# Editing a nanobody against TusB

The target was the sulfurtransferase complex subunit TusB from Alteromonadaceae, and the binder was a nanobody (VHH). All structures and binding effects described here came from computation, with no measurement behind them.

Target sequence: MIIFITTSKSNDVQQRYLRNAETLNIPVILRGNGVYQYSELQNGDFPLYVLADDAVCRGVNCDESDLISHIDVIRFTQQYGKWIVL

Starting design: EVQLVESGGGLVQPGGSLRLSCAASDYIENIIFAGWYRQAPGKGREFVAAIYMAGDTEYADSVKGRFTISRDNSKNTVYLQMNSLRAEDTAVYYCAARDFDGGPRLYWGQGTQVTVSS

Folding the sequences together gives this model.
Amino acid sequence: MIIFITTSKSNDVQQRYLRNAETLNIPVILRGNGVYQYSELQNGDFPLYVLADDAVCRGVNCDESDLISHIDVIRFTQQYGKWIVL
Amino acid sequence: EVQLVESGGGLVQPGGSLRLSCAASDYIENIIFAGWYRQAPGKGREFVAAIYMAGDTEYADSVKGRFTISRDNSKNTVYLQMNSLRAEDTAVYYCAARDFDGGPRLYWGQGTQVTVSS
Repeated sequence: MIIFITTSKSNDVQQRYLRNAETLNIPVILRGNGVYQYSELQNGDFPLYVLADDAVCRGVNCDESDLISHIDVIRFTQQYGKWIVL
Repeated sequence: EVQLVESGGGLVQPGGSLRLSCAASDYIENIIFAGWYRQAPGKGREFVAAIYMAGDTEYADSVKGRFTISRDNSKNTVYLQMNSLRAEDTAVYYCAARDFDGGPRLYWGQGTQVTVSS
């Protein structure tokens, strides 16, 4: 399972899914306006990735090791088979 | 778990060249990020260069034009070609990688010493 975060502000539903991601090692991918949450989420205990084009477009600076491409997103969806968009 | 082993460090004169190698224990195709970091004595670890799965590269401004990162998937190895070396390039150089399968954020090698001195 993959968690996509697409909104600039966190909410209770996202927080519940992120607690589960910590426990179950579920990949969390920031895309769209979700990239604005990077500074708050970068220290979380779950695997975190940021779609590079969306971060660059919005002027959000991310650690180079957290950046992924659209090709990587496709490979994540093929490997995990399920995702939720929040 | 990915294990990374660096090699190719040593002593070199200013203006000289070195090629660092980072051998991966897993298929390099499963590596979404591979990079080089360095740490000079008394300083924090700093980013040097990265190569991504799609082949895109990034460099720190201090090394751009002098250093080149590359990879050879048939050898499961990432390289850092360092040219026009300066005294300020003296550091322990670390290979780092993220795998696709959701391990820890970065796997690290043990490091290789590069010393630029006359």

Residues are numbered sequentially along each chain, not by an antibody scheme.

In the starting design, CDR1 placed Ile32 on target Tyr49 and Phe33 on target Glu64 and Ser65. Framework Phe47 and CDR2 Tyr52 also met target Glu64, while Met53 lay on target Arg75. From CDR3, Arg98 and Arg105 formed salt bridges with target Asp66, and Phe100 rested on target Arg75 and Phe76.

## Trial 1

The edit was leucine in place of Met53, which lay against helical target Arg75. After this edit, the binder showed a large loss in predicted affinity, and the starting design remained the current lead.

The variant could not be placed reliably on the target, so its contacts were unknown. Branched leucine may have fitted less well than slender, flexible methionine.

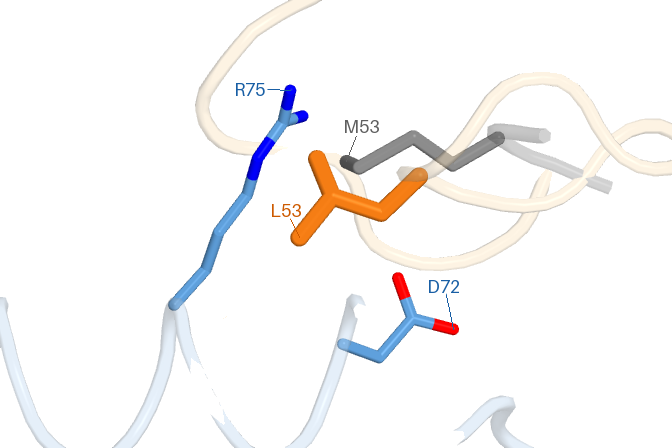
Leucine in place of Met53 beside target Asp72 and Arg75, with the old side chain gray, the new one orange and target residues blue. The close-ups each come from a single predicted structure, whose polar contacts are dashed; the description keeps to bonds found in a majority of the models.

## Trial 2

The edit was valine in place of Ile32, which touched Tyr49 on a target strand. Introduced into the binder, it improved the computed affinity, and the variant became the current lead.

Valine kept target Tyr49 and added Ile68 and Phe76. Binder Asn30 and Met53 also reached target Phe76, although CDR3 lost hydrogen bonds to target Asn25 and Gln42. The shorter side chain probably let the binder settle closer to this hydrophobic patch.

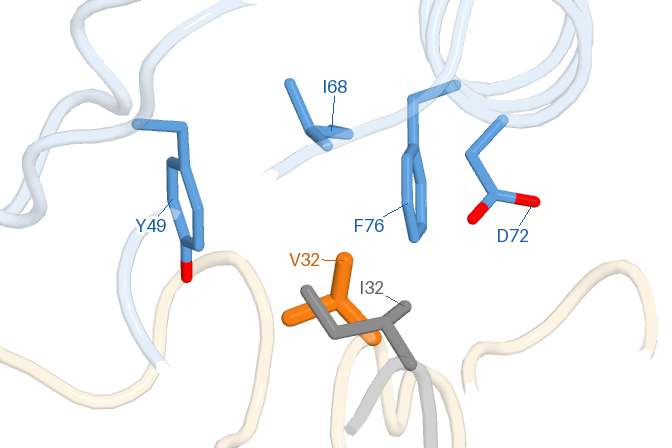
Valine in place of Ile32, with target Tyr49, Ile68, Asp72 and Phe76.

## Trial 3

The edit was alanine in place of Gly103, a CDR3 residue that grazed target Asn25 and Pro47. Relative to the current lead, the variant was predicted to bind better, and it was carried forward.

Alanine only brushed target Asn25. Elsewhere, binder Arg98 gained a hydrogen bond to target Tyr49 and Arg105 engaged target Gln42 and Asp66, while some packing was lost. Alanine restricts the backbone more than glycine, so it may have steadied the loop.

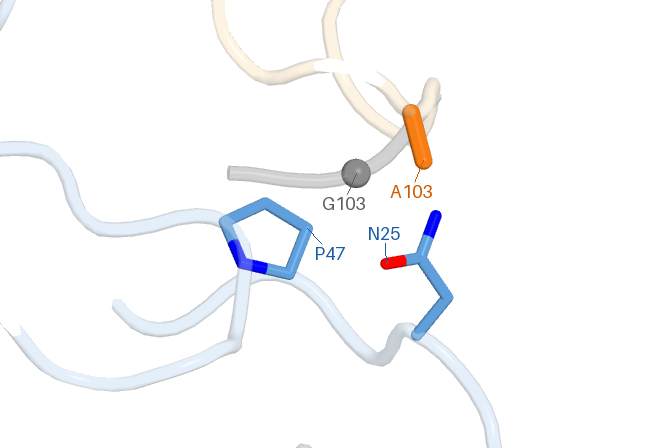
Alanine in place of Gly103, with target Asn25 and Pro47.

## Trial 4

The edits were serine in place of Ala54 and alanine in place of Leu106. Ala54 had skimmed target Ser69, Ile71, Asp72 and Arg75, and Leu106 had rested on target Ser65. With both applied, binding was expected to strengthen, and both entered the current lead.

Ser54 lay lightly against target Ser69 and Asp72, polar neighbours suited to a hydroxyl. Ala106 made no lasting contact, but binder Arg98 now packed against target Ser65, and Met53 against target Arg75. Neither edit could be credited separately.

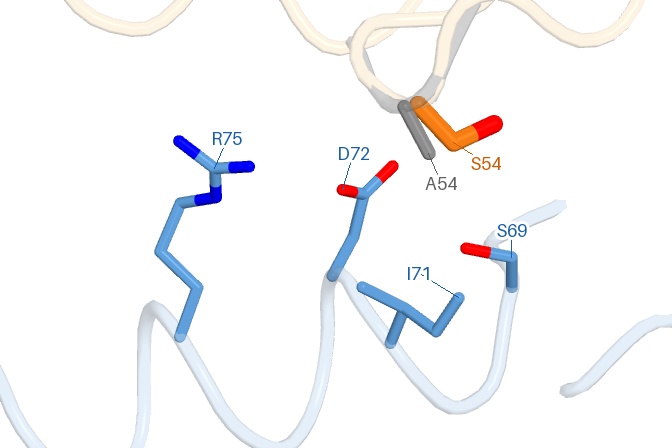
Serine in place of Ala54, with target Ser69, Ile71, Asp72 and Arg75.

## Trial 5

The edit was glutamate in place of Pro104, which sat on target loop residues Asp45 and Phe46. Given this edit, the binder was predicted to bind far worse, and the current lead stood.

No dependable bound arrangement emerged. Plausibly, removing proline loosened CDR3 while the new negative charge was repelled by target Asp45.

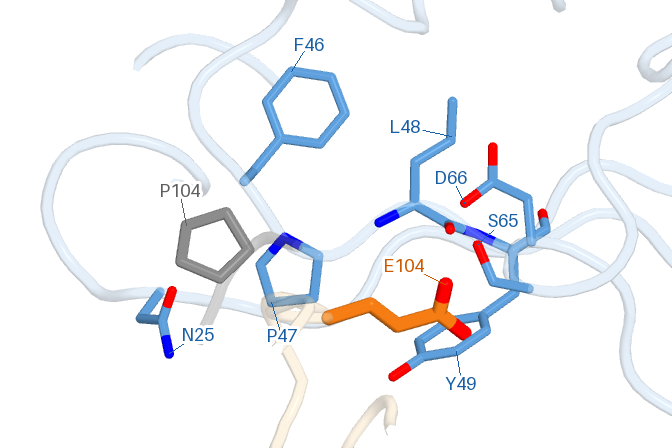
Glutamate in place of Pro104, laid onto the earlier design's pose, with target residues including Phe46, Pro47 and Asp66.

## Trial 6

The edits were leucine in place of Met53 and serine in place of Gly102. Met53 now spanned target Asp72, Arg75 and Phe76, and the Gly102 backbone hydrogen-bonded to target Asn25. For this pair, the model expected binding to fall sharply, and neither edit was kept.

Leucine retained target Arg75 and Phe76 but missed Asp72. Binder residues 101 and 102 both lost their backbone bonds to target Asn25. Trial 1 made leucine the likelier cause, perhaps through its shorter reach.

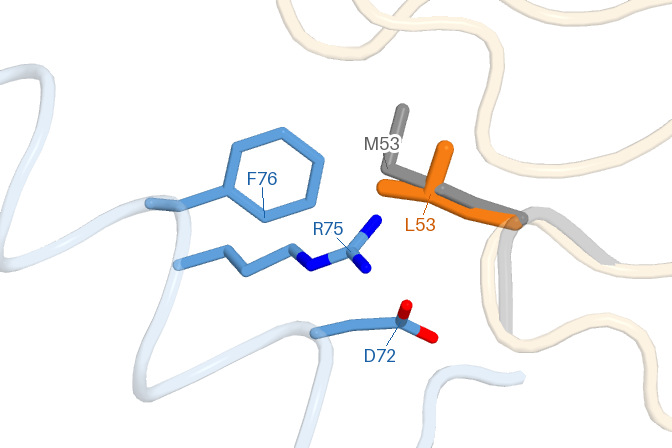
Leucine in place of Met53, with target Asp72, Arg75 and Phe76.

## Trial 7

The edit was serine in place of Gly102 alone, at the backbone contact with target Asn25. After it, predicted affinity was about level with the current lead, which was retained.

Serine preserved that hydrogen bond, which needed no particular side chain, and gains and losses elsewhere seemed to cancel. This pointed more firmly to leucine as the problem in trial 6.

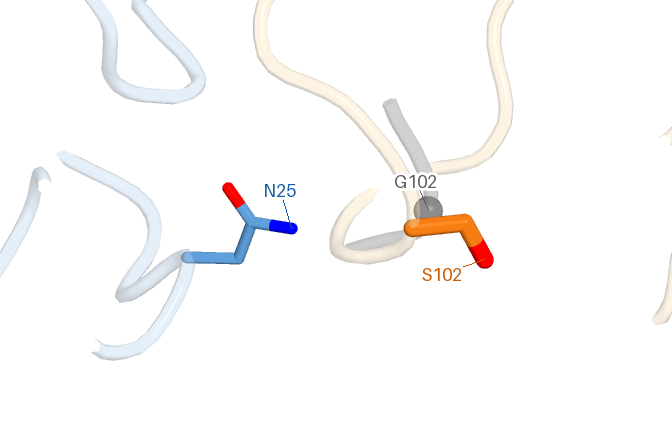
Serine in place of Gly102, with target Asn25.

## Trial 8

The edits were leucine in place of Met53 and tyrosine in place of Asp99. Met53 covered target Asp72, Arg75 and Phe76, and the Asp99 backbone bonded to target Tyr49. Introduced together, they severely compromised the computed affinity and were dropped.

Leucine held only target Arg75, and Tyr99 merely grazed target Tyr49. Binder Glu58 also came close to target Glu64, a pairing of like charges. Leucine's earlier showing left tyrosine's share of the loss unclear.

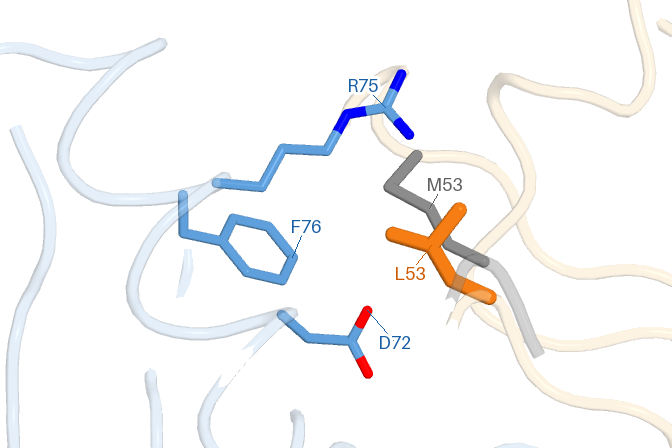
Leucine in place of Met53, shown with target Asp72, Arg75 and Phe76.

## Trial 9

The edits were leucine in place of Glu58, a CDR2 residue without a stable target contact, and tyrosine in place of Asp99, whose backbone bonded to target Tyr49. Relative to the current lead, the pair was predicted to bind worse and was not adopted.

Leu58 packed against target Glu64, but Tyr99 again lacked the backbone bond. Binder Asn30 and Met53 left target Phe76, and Phe100 left target Ile2. This lost packing may have outweighed the new contact.

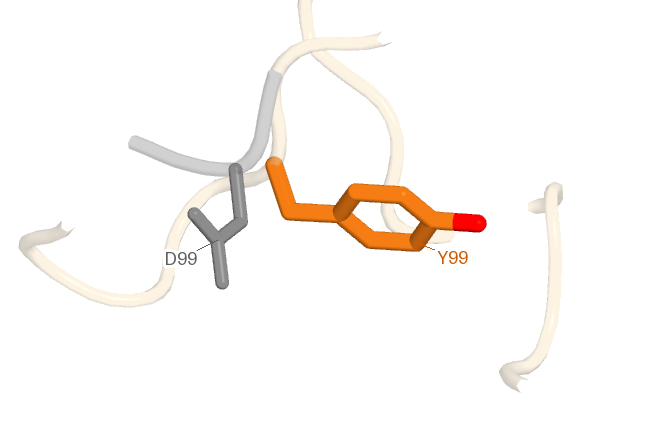
Tyrosine in place of Asp99, with no target residue near enough to be drawn.

## Trial 10

The edit was tyrosine in place of Asp99 alone, at the backbone link to target Tyr49. With it applied, binding was expected to weaken greatly, so the current lead was unchanged.

The backbone bond survived this time, so its loss could not be the general explanation. Binder Glu58 again approached target Glu64, and the milder decline in trial 9 suggested that Leu58 had relieved this repulsion. Aspartate may also have supported the shape of CDR3, though the contacts did not show this.

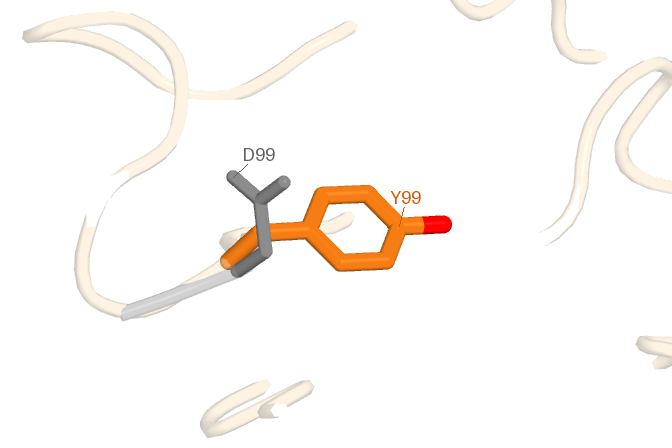
Tyrosine in place of Asp99, without any target residue in drawing range.

## Trial 11

The edits were leucine in place of Glu58, which had no persistent partner, and serine in place of Gly102, whose backbone bonded to target Asn25. Given both, the binder was predicted to bind better, and it became the current lead.

Leu58 lay against target Glu64, and Ser102 kept the backbone bond. Binder Val32 regained target Ile68, and the Ser54 backbone bonded to target Asp72. Since serine alone had been about neutral, leucine probably supplied the gain, replacing a negative charge with packing beside an acidic residue.

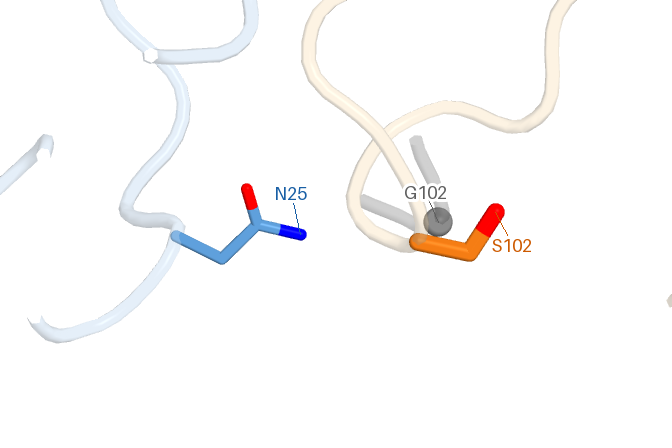
Serine in place of Gly102, shown with target Asn25.

## Trial 12

The edits were leucine in place of Ile31, which had no sustained target contact, and glutamine in place of Ser102, whose backbone bonded to target Asn25. For this pair, the model expected binding to rise, and both were carried forward.

Leu31 stayed off the target, and Gln102 kept the same bond. Binder Pro104 gained target Pro47, while Asn30 lost target Phe76. These shifts did not clearly explain the gain or assign it to either edit.

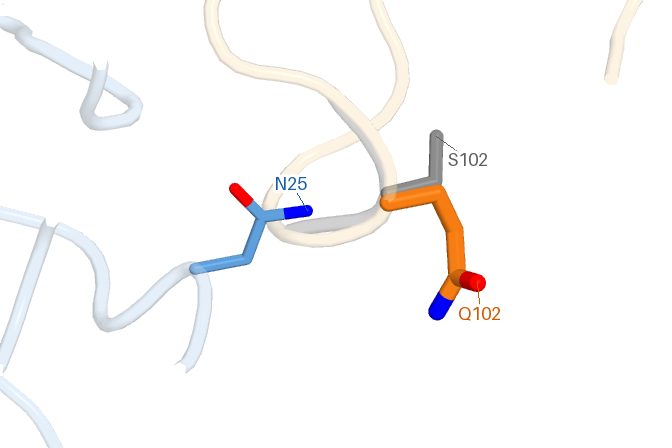
Glutamine in place of Ser102, with target Asn25.

## Trial 13

The edit was threonine in place of Ser54, whose backbone bonded to target Asp72. After it, the binder showed a steep loss in predicted affinity, and serine stayed.

Threonine packed on target Ile71 but lost the hydrogen bond, and binder Val32 slipped off target Phe76. The extra methyl group probably displaced CDR2 from its close fit against the helix.

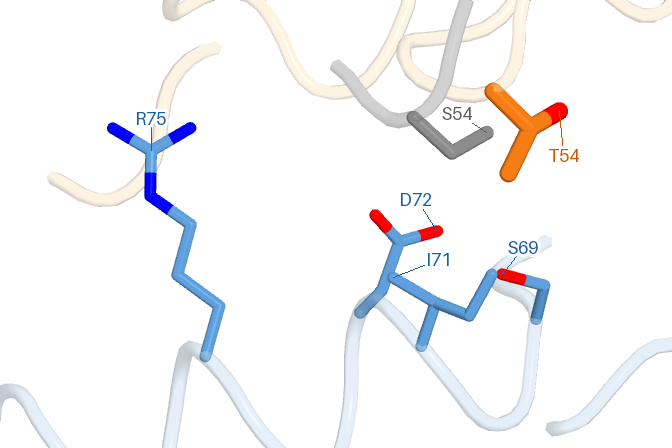
Threonine in place of Ser54, with target Ser69, Ile71, Asp72 and Arg75.

## Trial 14

The edits were histidine in place of Tyr52 and tyrosine in place of Ser54. Tyr52 had bonded to the backbone of target Glu64 and packed on target Leu67, and Ser54 had bonded to target Asp72. Introduced together, they badly compromised the computed affinity and were discarded.

His52 made only glancing contacts. Tyr54 lay across target Ile71, Asp72 and Arg75, while binder Met53 lost the latter two. Histidine may have been too short, or the new tyrosine may have crowded out methionine.

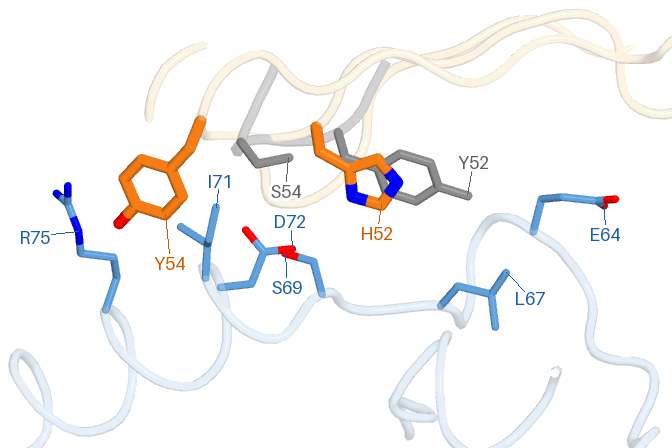
Histidine in place of Tyr52 and tyrosine in place of Ser54, with target residues including Glu64, Leu67, Asp72 and Arg75.

## Trial 15

The edits were tyrosine in place of Val32 and serine in place of Asp101. Val32 had touched target Tyr49, Ile68 and Phe76, while Asp101 had packed on target Pro27 and Tyr80 and hydrogen-bonded to the latter. Relative to the current lead, the variant was predicted to bind much worse and was set aside.

Tyr32 bonded to the backbone of target Ser65 but lost Phe76. Ser101 scarcely reached target Tyr80, and binder Met53 and Ser54 both left target Asp72. Excess bulk at position 32 or lost reach at 101 could have been responsible.

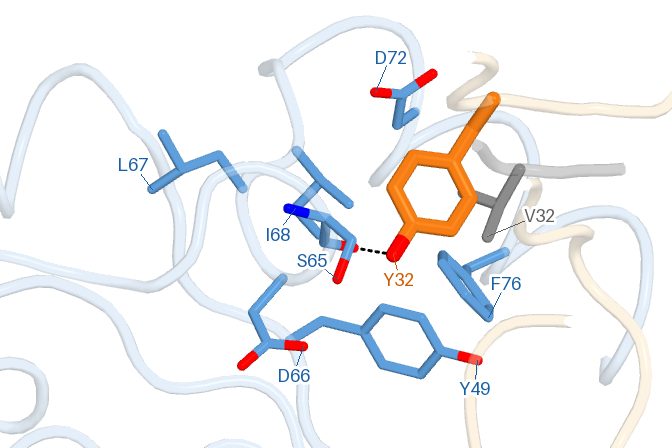
Tyrosine in place of Val32, with target residues including Tyr49, Ser65, Ile68 and Phe76.

## Trial 16

The edits were isoleucine in place of Asp101, the partner of target Pro27 and Tyr80, and glycine in place of Arg105. Arg105 now formed a salt bridge with target Asp45 and bonded to the backbone of target Asn43 and Gly44. With both applied, binding was expected to weaken substantially, and the current lead held.

Isoleucine kept the packing and made a backbone bond to target Asn25, but lost the bond to target Tyr80. Glycine replaced none of arginine's contacts. The missing polar interactions probably mattered, though their shares could not be separated.

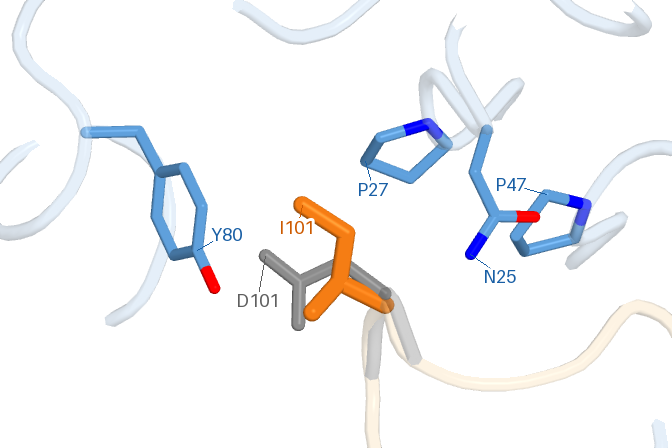
Isoleucine in place of Asp101, with target Asn25, Pro27, Pro47 and Tyr80.

## Trial 17

The edits were asparagine in place of Tyr52, which met target Glu64 and Leu67, and alanine in place of Pro104, which covered target Asp45, Phe46 and Pro47. Given these, the binder was predicted to bind far worse, and neither was retained.

Asn52 switched to target Asp72, which binder Met53 and Ser54 both lost. Binder Tyr37 lost its bond to target Ser65, and Ala104 no longer reached target Pro47. Either smaller side chain might have unsettled its loop.

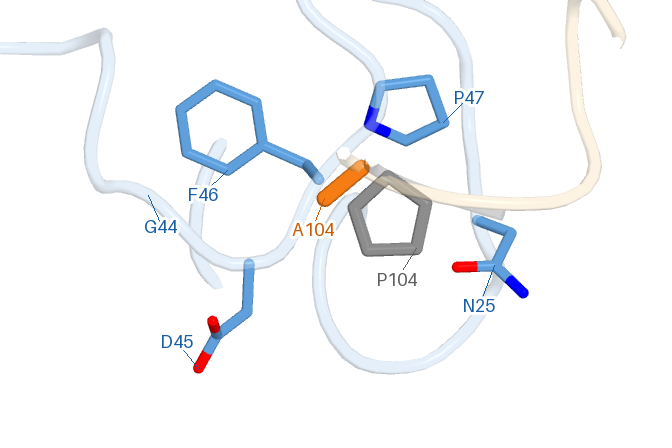
Alanine in place of Pro104, with target Asn25, Gly44, Asp45, Phe46 and Pro47.

## The final design

The best design came from trial 12. It differed from the start by Leu31, Val32, Ser54, Leu58, Gln102, Ala103 and Ala106, and was predicted to bind far better, with a confidently modelled interface.

Final design: EVQLVESGGGLVQPGGSLRLSCAASDYIENLVFAGWYRQAPGKGREFVAAIYMSGDTLYADSVKGRFTISRDNSKNTVYLQMNSLRAEDTAVYYCAARDFDQAPRAYWGQGTQVTVSS

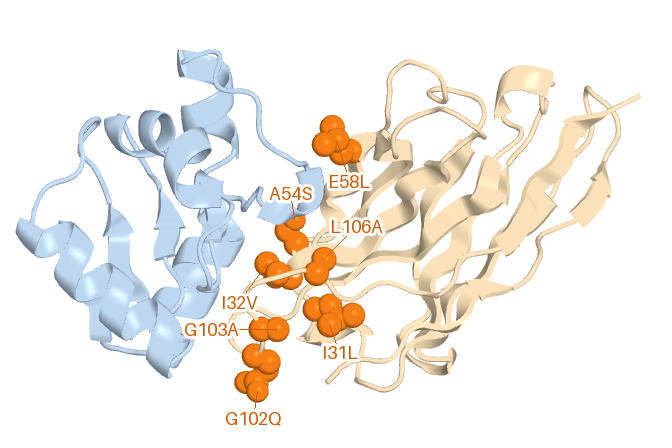
The whole final complex, with the target pale blue, the binder pale orange and side chains that differ from the start as orange spheres.

## What this target wants from a binder

The predictions favored hydrophobic coverage of target Tyr49, Ile68 and Phe76, with compact valine at binder position 32. Binder Phe100, never edited, shared that patch and extended to target Ile2, Pro27, Ile29 and Tyr80. Along the helix bearing target Asp72 and Arg75, they favored flexible methionine at binder position 53 and a small residue such as serine at 54.

The target's acidic loops were met by binder Arg98 at target Asp66 and Arg105 at target Asp45. Beside target Glu64, uncharged leucine was preferred at binder position 58. Binder position 102 bonded through its backbone and accepted glycine, serine or glutamine, while 103 did better with alanine than glycine. The predictions supported keeping binder Asp99 and Pro104, and also Tyr52, Asp101 and Arg105, although those three were changed only in paired edits.

On the binder, the predictions argued against leucine at 53, threonine or probably anything larger at 54, tyrosine at 99, and negative charges facing target Glu64 or Asp45.